User: The target is the Ig-like V-type domain of chicken V-set and immunoglobulin domain-containing protein 1, and the binder is an antibody Fv.

Target sequence: VVVTVPEKTVNVKTGGNATLLCTYTSSQPLGNFFIQWSFYSAKESQLHTIYYYSEGQSYSYGEFKDRITAATSPGNASITISNMQPSDTGSYTCEVFSPQDDAGQSQKSVIVNVL

Starting antibody: VH: EVQLVQSGAEVKKPGSSVKVSCKASGGIFILAVFSWVRQAPGQGLEWMGVIYPVLDYANYAQKFQGRVTITADESTSTAYMELSSLRSEDTAVYYCARALTESILDSALAYWGQGTLVTVSS VL: NFMLTQPHSVSESPGKTVTISCTRSSGDIGNYDVQWYQQRPGSAPTTVIYDDNKRPSGVPDRFSGSIDSSSNSASLTISGLKTEDEADYYCQSRAENYVIYVFGGGTKLTVL

Predicted structure:
């Protein structure tokens, strides 16, 4: 699975929404797969799973619970995060994995600055 | 806090099978990535395979392909390794290990079970 | 696949510094994160370095990791050696395929 993040830096104002664009392509039918977004905080130096999707089920976690809206179309793993705060500044990683297509770069990151 | 507790030691005859359990606590089980690693007496660490419970997908080292089955049960938060057609050279300590993160690119085995001694003798 | 080659043993005196090497047989070591594990006799391994040079919480800062692309090798460096550092040390990395891991043969560290 090849993941593409076209905007490697996203700048948003405090209280605004951040759209993190992520698309994926596969050379083979995917079967079961998952989409995962992780957050690495610049202030806390910690990695957290914030969102996951598999088999029609999605979950959001921690400080991002109820703040994530995900794209619903095939090949689109984009998310929108509402009410961004300065503490949300950091690196966000989109990962898409399928056992049927485990080749290529399956993850990419975007840096988000909340101003 | 992540903890991995394995089943007790086993003594087996050649040609039989063994199934070792690894009960996980802490973290989110369905998103965890588990590996099984063995160590024969006086020998180094040998990776056997990995499971992704969220996908019900396991992959094995070529040496063990056809003899090993790795599974996970979310309802009990337990990973399993079954090794069949046992031989004396399968005598080893078997470890379960959990990856540091849920990322497929993270190969760090940050959390280890206490190990399970399997002795194969006639 | 590839191999990770470590010296069979190293020794050094308390208070000194030791370096344990881990050489990758194929593929650029800089493209695949390297982990280091410590195993004391009778115990499960524990992680002392992950992602080439990062320490887990609780690991003393006298443990450090590095990569040398010119020799295609990783190194674990332990400064201020203590007798409690006497253990077996394993490097580990992944194949180009994400789902295959390889351990080095292990290095016995003796602190005399």
């Amino acid at each position: 699975v090849v993941v593409t993040v076209p905007e490697k830096t996203v700048n948003v104002k405090t209280g605004g929404n951040a759209t993190l664009l992520c698309t994926y392509t596969s050379s083979q039918p995917l079967g079961n797969f998952f989409i995962q977004w992780s957050f690495y905080s610049a202030k806390e130096s910690q990695l957290h799973t914030i969102y996951y999707y598999s088999e029609g089920q999605s979950y959001s976690y921690g400080e991002f619970k109820d703040r994530i809206t995900a794209a619903t179309s095939p090949g689109n793993a984009s998310i929108t995060i509402s009410n961004m705060q300065p503490s949300d500044t950091g690196s966000y990683t989109c990962e898409v994995f399928s056992p049927q297509d485990d080749a290529g770069q399956s993850q990419k990151s975007v840096i988000v600055n909340v101003l | 806090e992540v903890q991995l507790v394995q089943s007790g030691a086993e003594v087996k005859k050649p040609g039989s099978s063994v199934k070792v359990s690894c009960k996980a606590s802490g973290g989110i089980f369905i998103l965890a990535v588990f590996s099984w690693v063995r160590q024969a007496p006086g020998q180094g660490l040998e990776w056997m395979g990995v499971i992704y419970p969220v996908l019900d997908y396991a992959n094995y080292a070529q040496k063990f392909q056809g003899r090993v089955t790795i599974t996970a049960d979310e309802s009990t938060s337990t990973a399993y390794m079954e090794l069949s057609s046992l031989r004396s050279e399968d005598t080893a300590v078997y470890y379960c290990a959990r990856a540091l993160t849920e990322s497929i690119l993270d190969s760090a085995l940050a959390y280890w079970g206490q190990g399970t001694l399997v002795t194969v003798s006639s | 696949n590839f191999m990770l080659t470590q010296p069979h043993s190293v020794s050094e005196s308390p208070g000194k510094t030791v370096t344990i090497s881990c050489t990758r047989s194929s593929g650029d070591i800089g493209n695949y994160d390297v982990q280091w594990y410590q195993q004391r006799p009778g115990s499960a391994p524990t992680t002392v370095i992950y992602d080439d040079n990062k320490r887990p919480s609780g690991v003393p800062d006298r443990f450090s990791g590095s990569i040398d692309s010119s020799s295609n090798s990783a190194s674990l460096t332990i400064s201020g050696l203590k007798t409690e550092d006497e253990a077996d040390y394993y490097c580990q990395s992944r194949a180009e395929n994400y789902v295959i891991y390889v351990f080095g043969g292990g290095t016995k560290l003796t602190v005399l």

What is the site like?

Advisor: It spans a face of strands and the adjoining loops. The target's strands present aromatic Phe34, Tyr52, Tyr61 and Phe97 alongside polar Gln36, Thr49, Glu95 and Gln107, while one loop contributes Pro99 and Asp102. Numbering is sequential along each chain and follows no antibody scheme. Every structure and outcome here is computed, and none is measured. Each variant is compared with the template, the best design so far.

User: What does heavy-chain S103G do?

Advisor: It is predicted to weaken binding greatly. In the template, this CDR-H3 serine hydrogen-bonds to target Glu95 and Gln107, whereas the variant cannot be placed reliably on the target. Glycine removes the hydroxyl and makes the backbone more flexible, and either could be responsible.

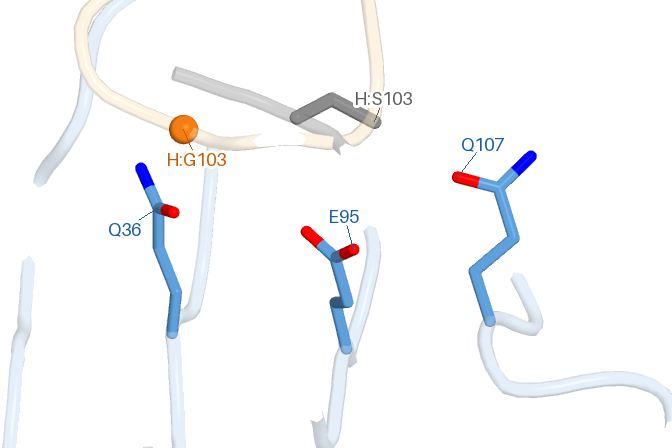
Heavy-chain S103G with target Gln36, Glu95 and Gln107, with the old side chain in gray, the new residue in orange and the target in blue. The close-ups each come from a single predicted structure, whose polar contacts are dashed; the discussion ignores those that don't recur across predictions.

User: How about heavy-chain I30N with light-chain N97D?

Advisor: That variant is predicted to bind far worse. Originally, CDR-H1 Ile30 grazes target Tyr52 and CDR-L3 Asn97 grazes target Asp102; afterward, no dependable complex emerges. Placing an acid beside Asp102 may cause repulsion, but the two mutations cannot be separated here.

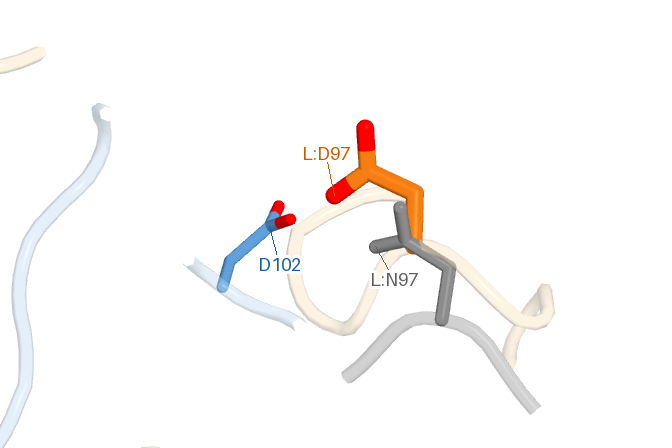
Light-chain N97D with target Asp102.

User: And heavy-chain Y57R together with E102D?

Advisor: Predicted affinity decreases sharply. In the template, CDR-H2 Tyr57 rests against target Pro99, and CDR-H3 Glu102 hydrogen-bonds to target Thr49. The variant's placement is too uncertain to reveal new contacts. Arginine may substitute poorly for a flat ring, the shorter aspartate may fail to reach its partner, or both.

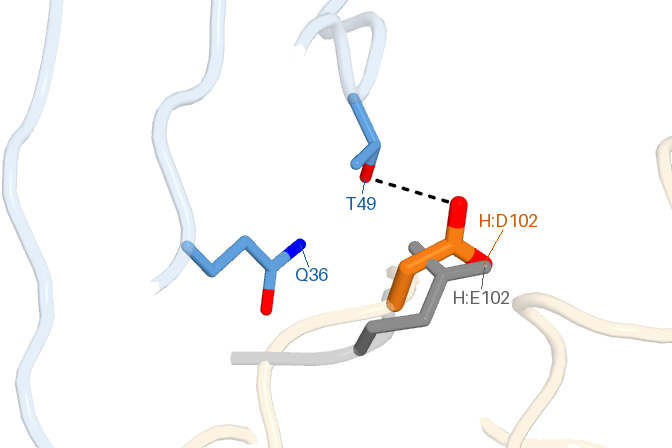
Heavy-chain E102D with target Gln36 and Thr49.

User: What happens with heavy-chain V54W?

Advisor: It is computed to be highly unfavorable. This CDR-H2 valine nestles against target Phe34 and Tyr52, and with tryptophan no trustworthy binding arrangement appears. The space probably suits a compact hydrophobic group and cannot hold a double ring.

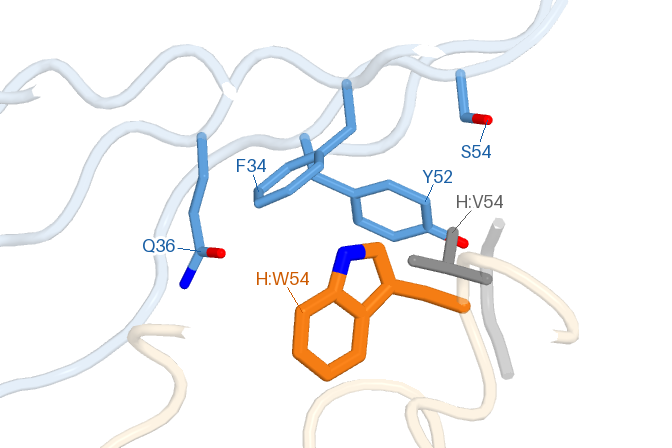
Heavy-chain V54W with target Phe34, Gln36, Tyr52 and Ser54.

User: What about light-chain N97S?

Advisor: It is predicted to strengthen binding, and this variant becomes the template. Where asparagine only brushes target Asp102, serine forms a hydrogen bond, suggesting that its short hydroxyl side chain is better placed for the carboxylate. Neighboring light-chain Tyr98 gains a backbone-to-backbone hydrogen bond with Asp102 and contact with target Ala103, while heavy-chain Tyr52 now meets target Phe97.

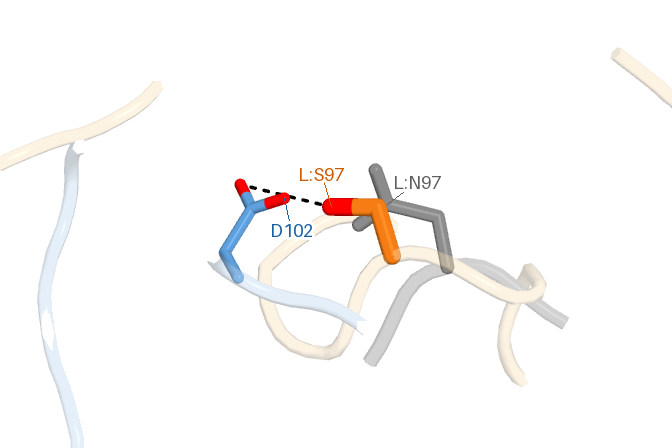
Light-chain N97S with target Asp102.

User: How does heavy-chain Y57L fare?

Advisor: It is predicted to bind worse. Leucine keeps tyrosine's contact with target Pro99, but elsewhere heavy-chain Tyr52 and Ile104 lose their packing against target Phe97 and Glu95, respectively. The bond from light-chain Ser97 to target Asp102 also disappears. The aromatic ring may help seat the wider interface.

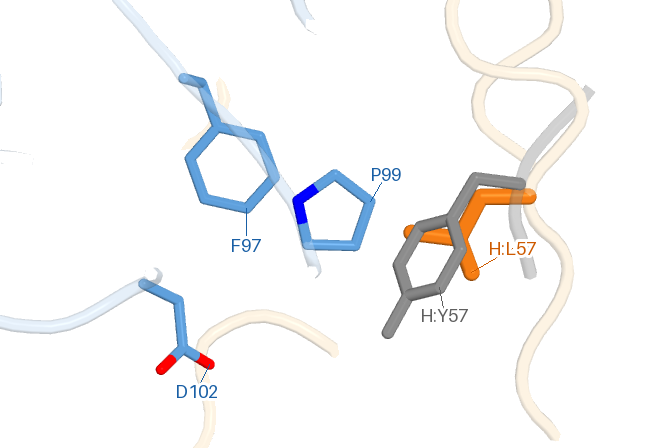
Heavy-chain Y57L with target Phe97, Pro99 and Asp102.

User: And light-chain Y98E?

Advisor: Predicted affinity decreases. This CDR-L3 tyrosine lies against target Phe97, Asp102, Ala103 and Ser106. It also hydrogen-bonds to Ser106 and the backbone of target Gly104, and pairs its own backbone with that of Asp102. Glutamate retains only a glancing contact with Asp102. Light-chain Arg94 gains a salt bridge to that aspartate, apparently too little to make up for the ring's fit along the loop.

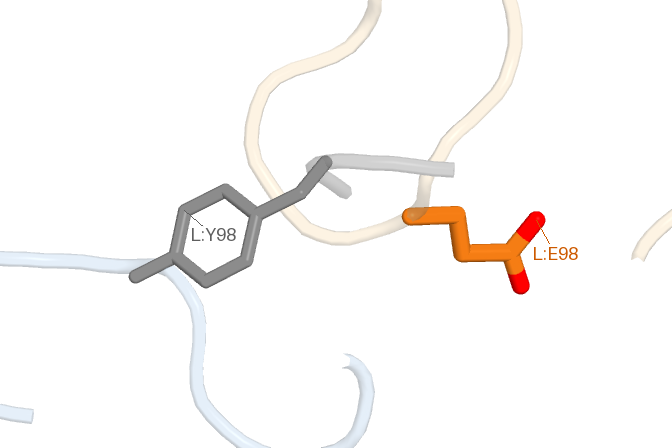
Light-chain Y98E, with the old binder superimposed on the new pose.

User: What comes of heavy-chain A110G with light-chain V99T?

Advisor: The pair is computed to be favorable, and both enter the template. In CDR-L3, threonine preserves valine's contact with target Phe97 and adds a hydrogen bond to target Asp102, as its similar shape and extra hydroxyl allow. Heavy-chain position 110, in CDR-H3, has no lasting target contact before or after. The new bond is a plausible explanation, but neither mutation is assessed alone.

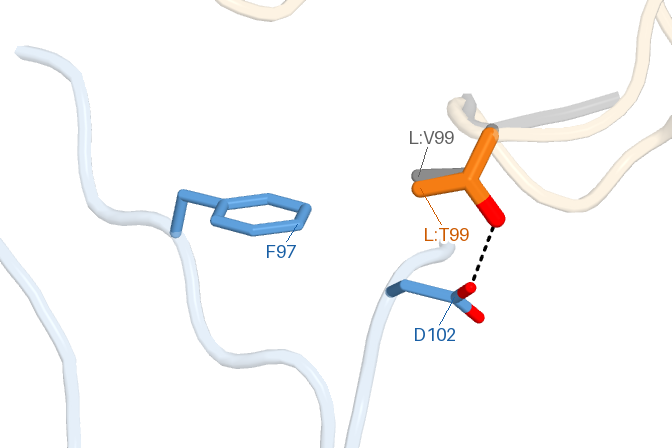
Light-chain V99T with target Phe97 and Asp102.

User: How about heavy-chain I30R plus I104D?

Advisor: Together they are predicted to weaken binding severely. Heavy-chain Ile30 only skims target Tyr52, but Ile104 in CDR-H3 presses against target Phe34, Glu95 and Phe97, with its backbone hydrogen-bonded to Glu95. The variant yields no reliable complex. Burying an acid among aromatic rings and beside another acid is probably costly, although the arginine could contribute too.

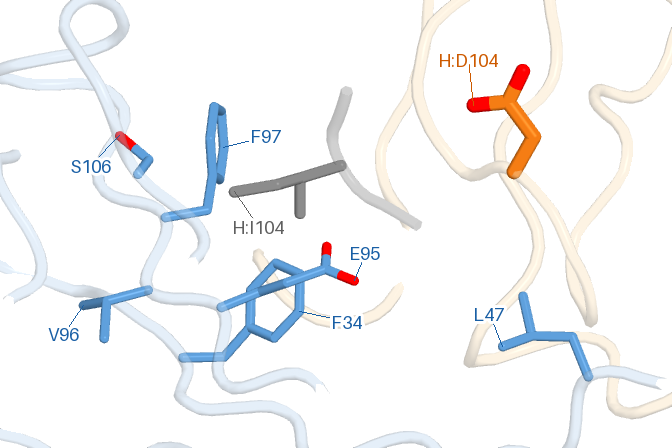
Heavy-chain I104D, overlaid on the template's pose, with target Phe34, Leu47, Glu95, Val96, Phe97 and Ser106.

User: And light-chain E96S with S97I?

Advisor: This variant is predicted to bind much worse. In CDR-L3, position 96 gives up faint contacts with target Asp102 and Ala103, and position 97 goes from hydrogen-bonding Asp102 to scarcely reaching it. Farther away, heavy-chain Leu31, Tyr57 and Thr101 lose contact with target Tyr61, Phe97 and Leu47, respectively. Removing the Ser97 hydroxyl may matter, though the effect belongs to the pair.

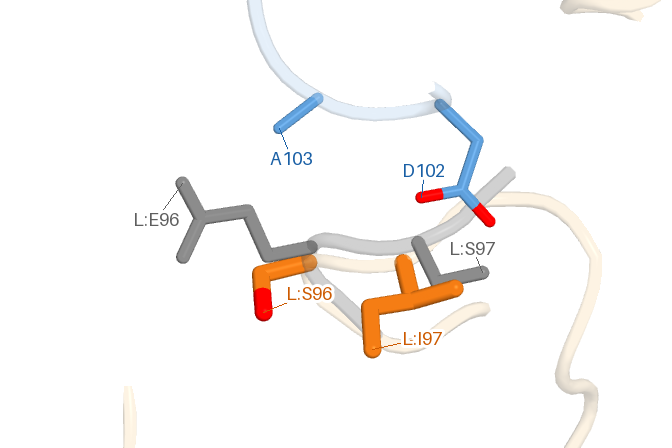
Light-chain E96S and S97I with target Asp102 and Ala103.

User: What does light-chain Y101W do?

Advisor: Predicted affinity increases, so the template takes this mutation. Neither tyrosine nor tryptophan at this CDR-L3 position touches the target consistently, so direct contacts do not explain the gain. The larger ring may reposition CDR-H3: heavy-chain Leu105 now packs against target Glu95 and Phe97, while heavy-chain Ile104 trades its packing against Glu95 for a backbone hydrogen bond to target Gln36.

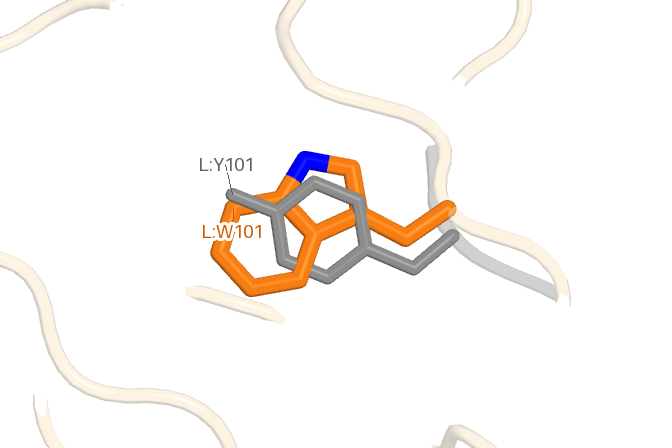
Light-chain Y101W in close-up.

User: What about heavy-chain I104H?

Advisor: Predicted binding is essentially unchanged, and the template keeps isoleucine. Histidine still lies against target Phe34 and Phe97, while the backbone hydrogen bond switches from target Gln36 to Glu95. Its ring seems able to cover this aromatic patch about as well as a branched hydrocarbon does.

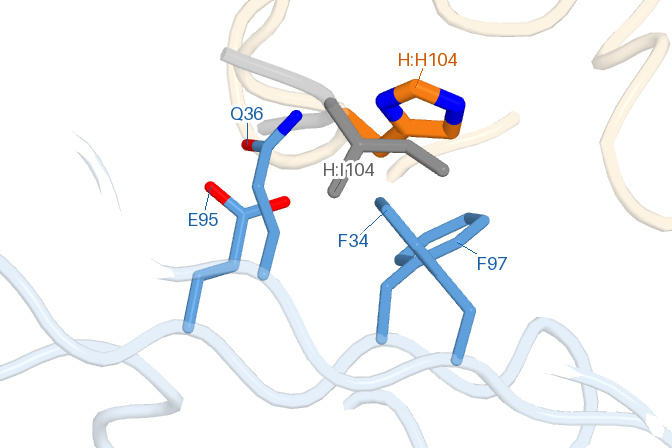
Heavy-chain I104H with target Phe34, Gln36, Glu95 and Phe97.

User: How does heavy-chain L55I fare?

Advisor: It is computed to be unfavorable. Both side chains at this CDR-H2 position contact target Phe33, Phe34, Phe97 and Pro99, but isoleucine loses leucine's packing and backbone hydrogen bond with target Asn32. Contacts elsewhere are both gained and lost. Branching closer to the backbone may disturb the fit, even with the same size and hydrophobic character.

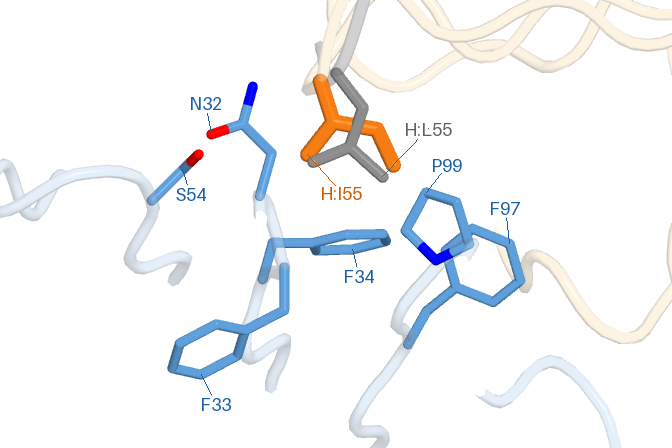
Heavy-chain L55I with target Asn32, Phe33, Phe34, Ser54, Phe97 and Pro99.

User: And light-chain S97D?

Advisor: It is predicted to weaken binding greatly. Serine's hydrogen bond to target Asp102 vanishes, and aspartate makes no stable contact in its place. Heavy-chain Leu31 and Val54 also come away from target Phe34. Repulsion between the two acids is a likely cause, consistent with the earlier variant containing light-chain N97D.

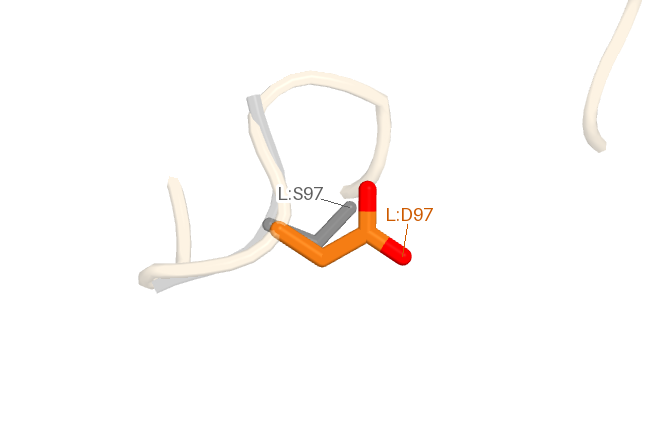
Light-chain S97D, with the old binder superimposed on the new pose.

User: Which design comes out best overall?

Advisor: The one carrying heavy-chain A110G and light-chain N97S, V99T and Y101W. It is predicted to bind far better than the starting antibody, and its interface is modelled with confidence.

Its sequence is: VH: EVQLVQSGAEVKKPGSSVKVSCKASGGIFILAVFSWVRQAPGQGLEWMGVIYPVLDYANYAQKFQGRVTITADESTSTAYMELSSLRSEDTAVYYCARALTESILDSALGYWGQGTLVTVSS VL: NFMLTQPHSVSESPGKTVTISCTRSSGDIGNYDVQWYQQRPGSAPTTVIYDDNKRPSGVPDRFSGSIDSSSNSASLTISGLKTEDEADYYCQSRAESYTIWVFGGGTKLTVL

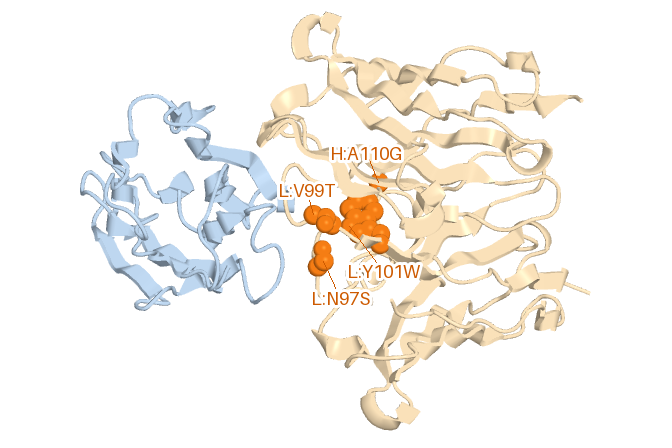
The whole final complex, with the target pale blue, the binder pale orange and the side chains that differ from the start as orange spheres.

User: What does this target want from a binder?

Advisor: The predictions favor a closely fitted, mostly hydrophobic cover over target Phe34, Tyr52, Phe97 and Pro99. The heavy chain supplies it with compact Val54, leucine at 55, aromatic Tyr57, and isoleucine or histidine at 104. Heavy-chain Ile28, Leu31, Tyr52 and Leu105 add packing, though no variant probes them. Polar partners accompany this cover, with heavy-chain Ser103 bonding to target Glu95 and heavy-chain Glu102 to target Thr49.

Around target Asp102, the predictions favor small hydroxyl side chains, namely light-chain Ser97 and probably Thr99, with aromatic Tyr98 between them. Tryptophan at light-chain 101 appears to help indirectly.

They disfavor acids at light-chain 97 and 98, and in the heavy chain, great bulk at 54, isoleucine at 55, leucine at 57 and glycine at 103. Aspartate at heavy-chain 104 and isoleucine at light-chain 97 also look worth avoiding, although that evidence comes only from paired mutations.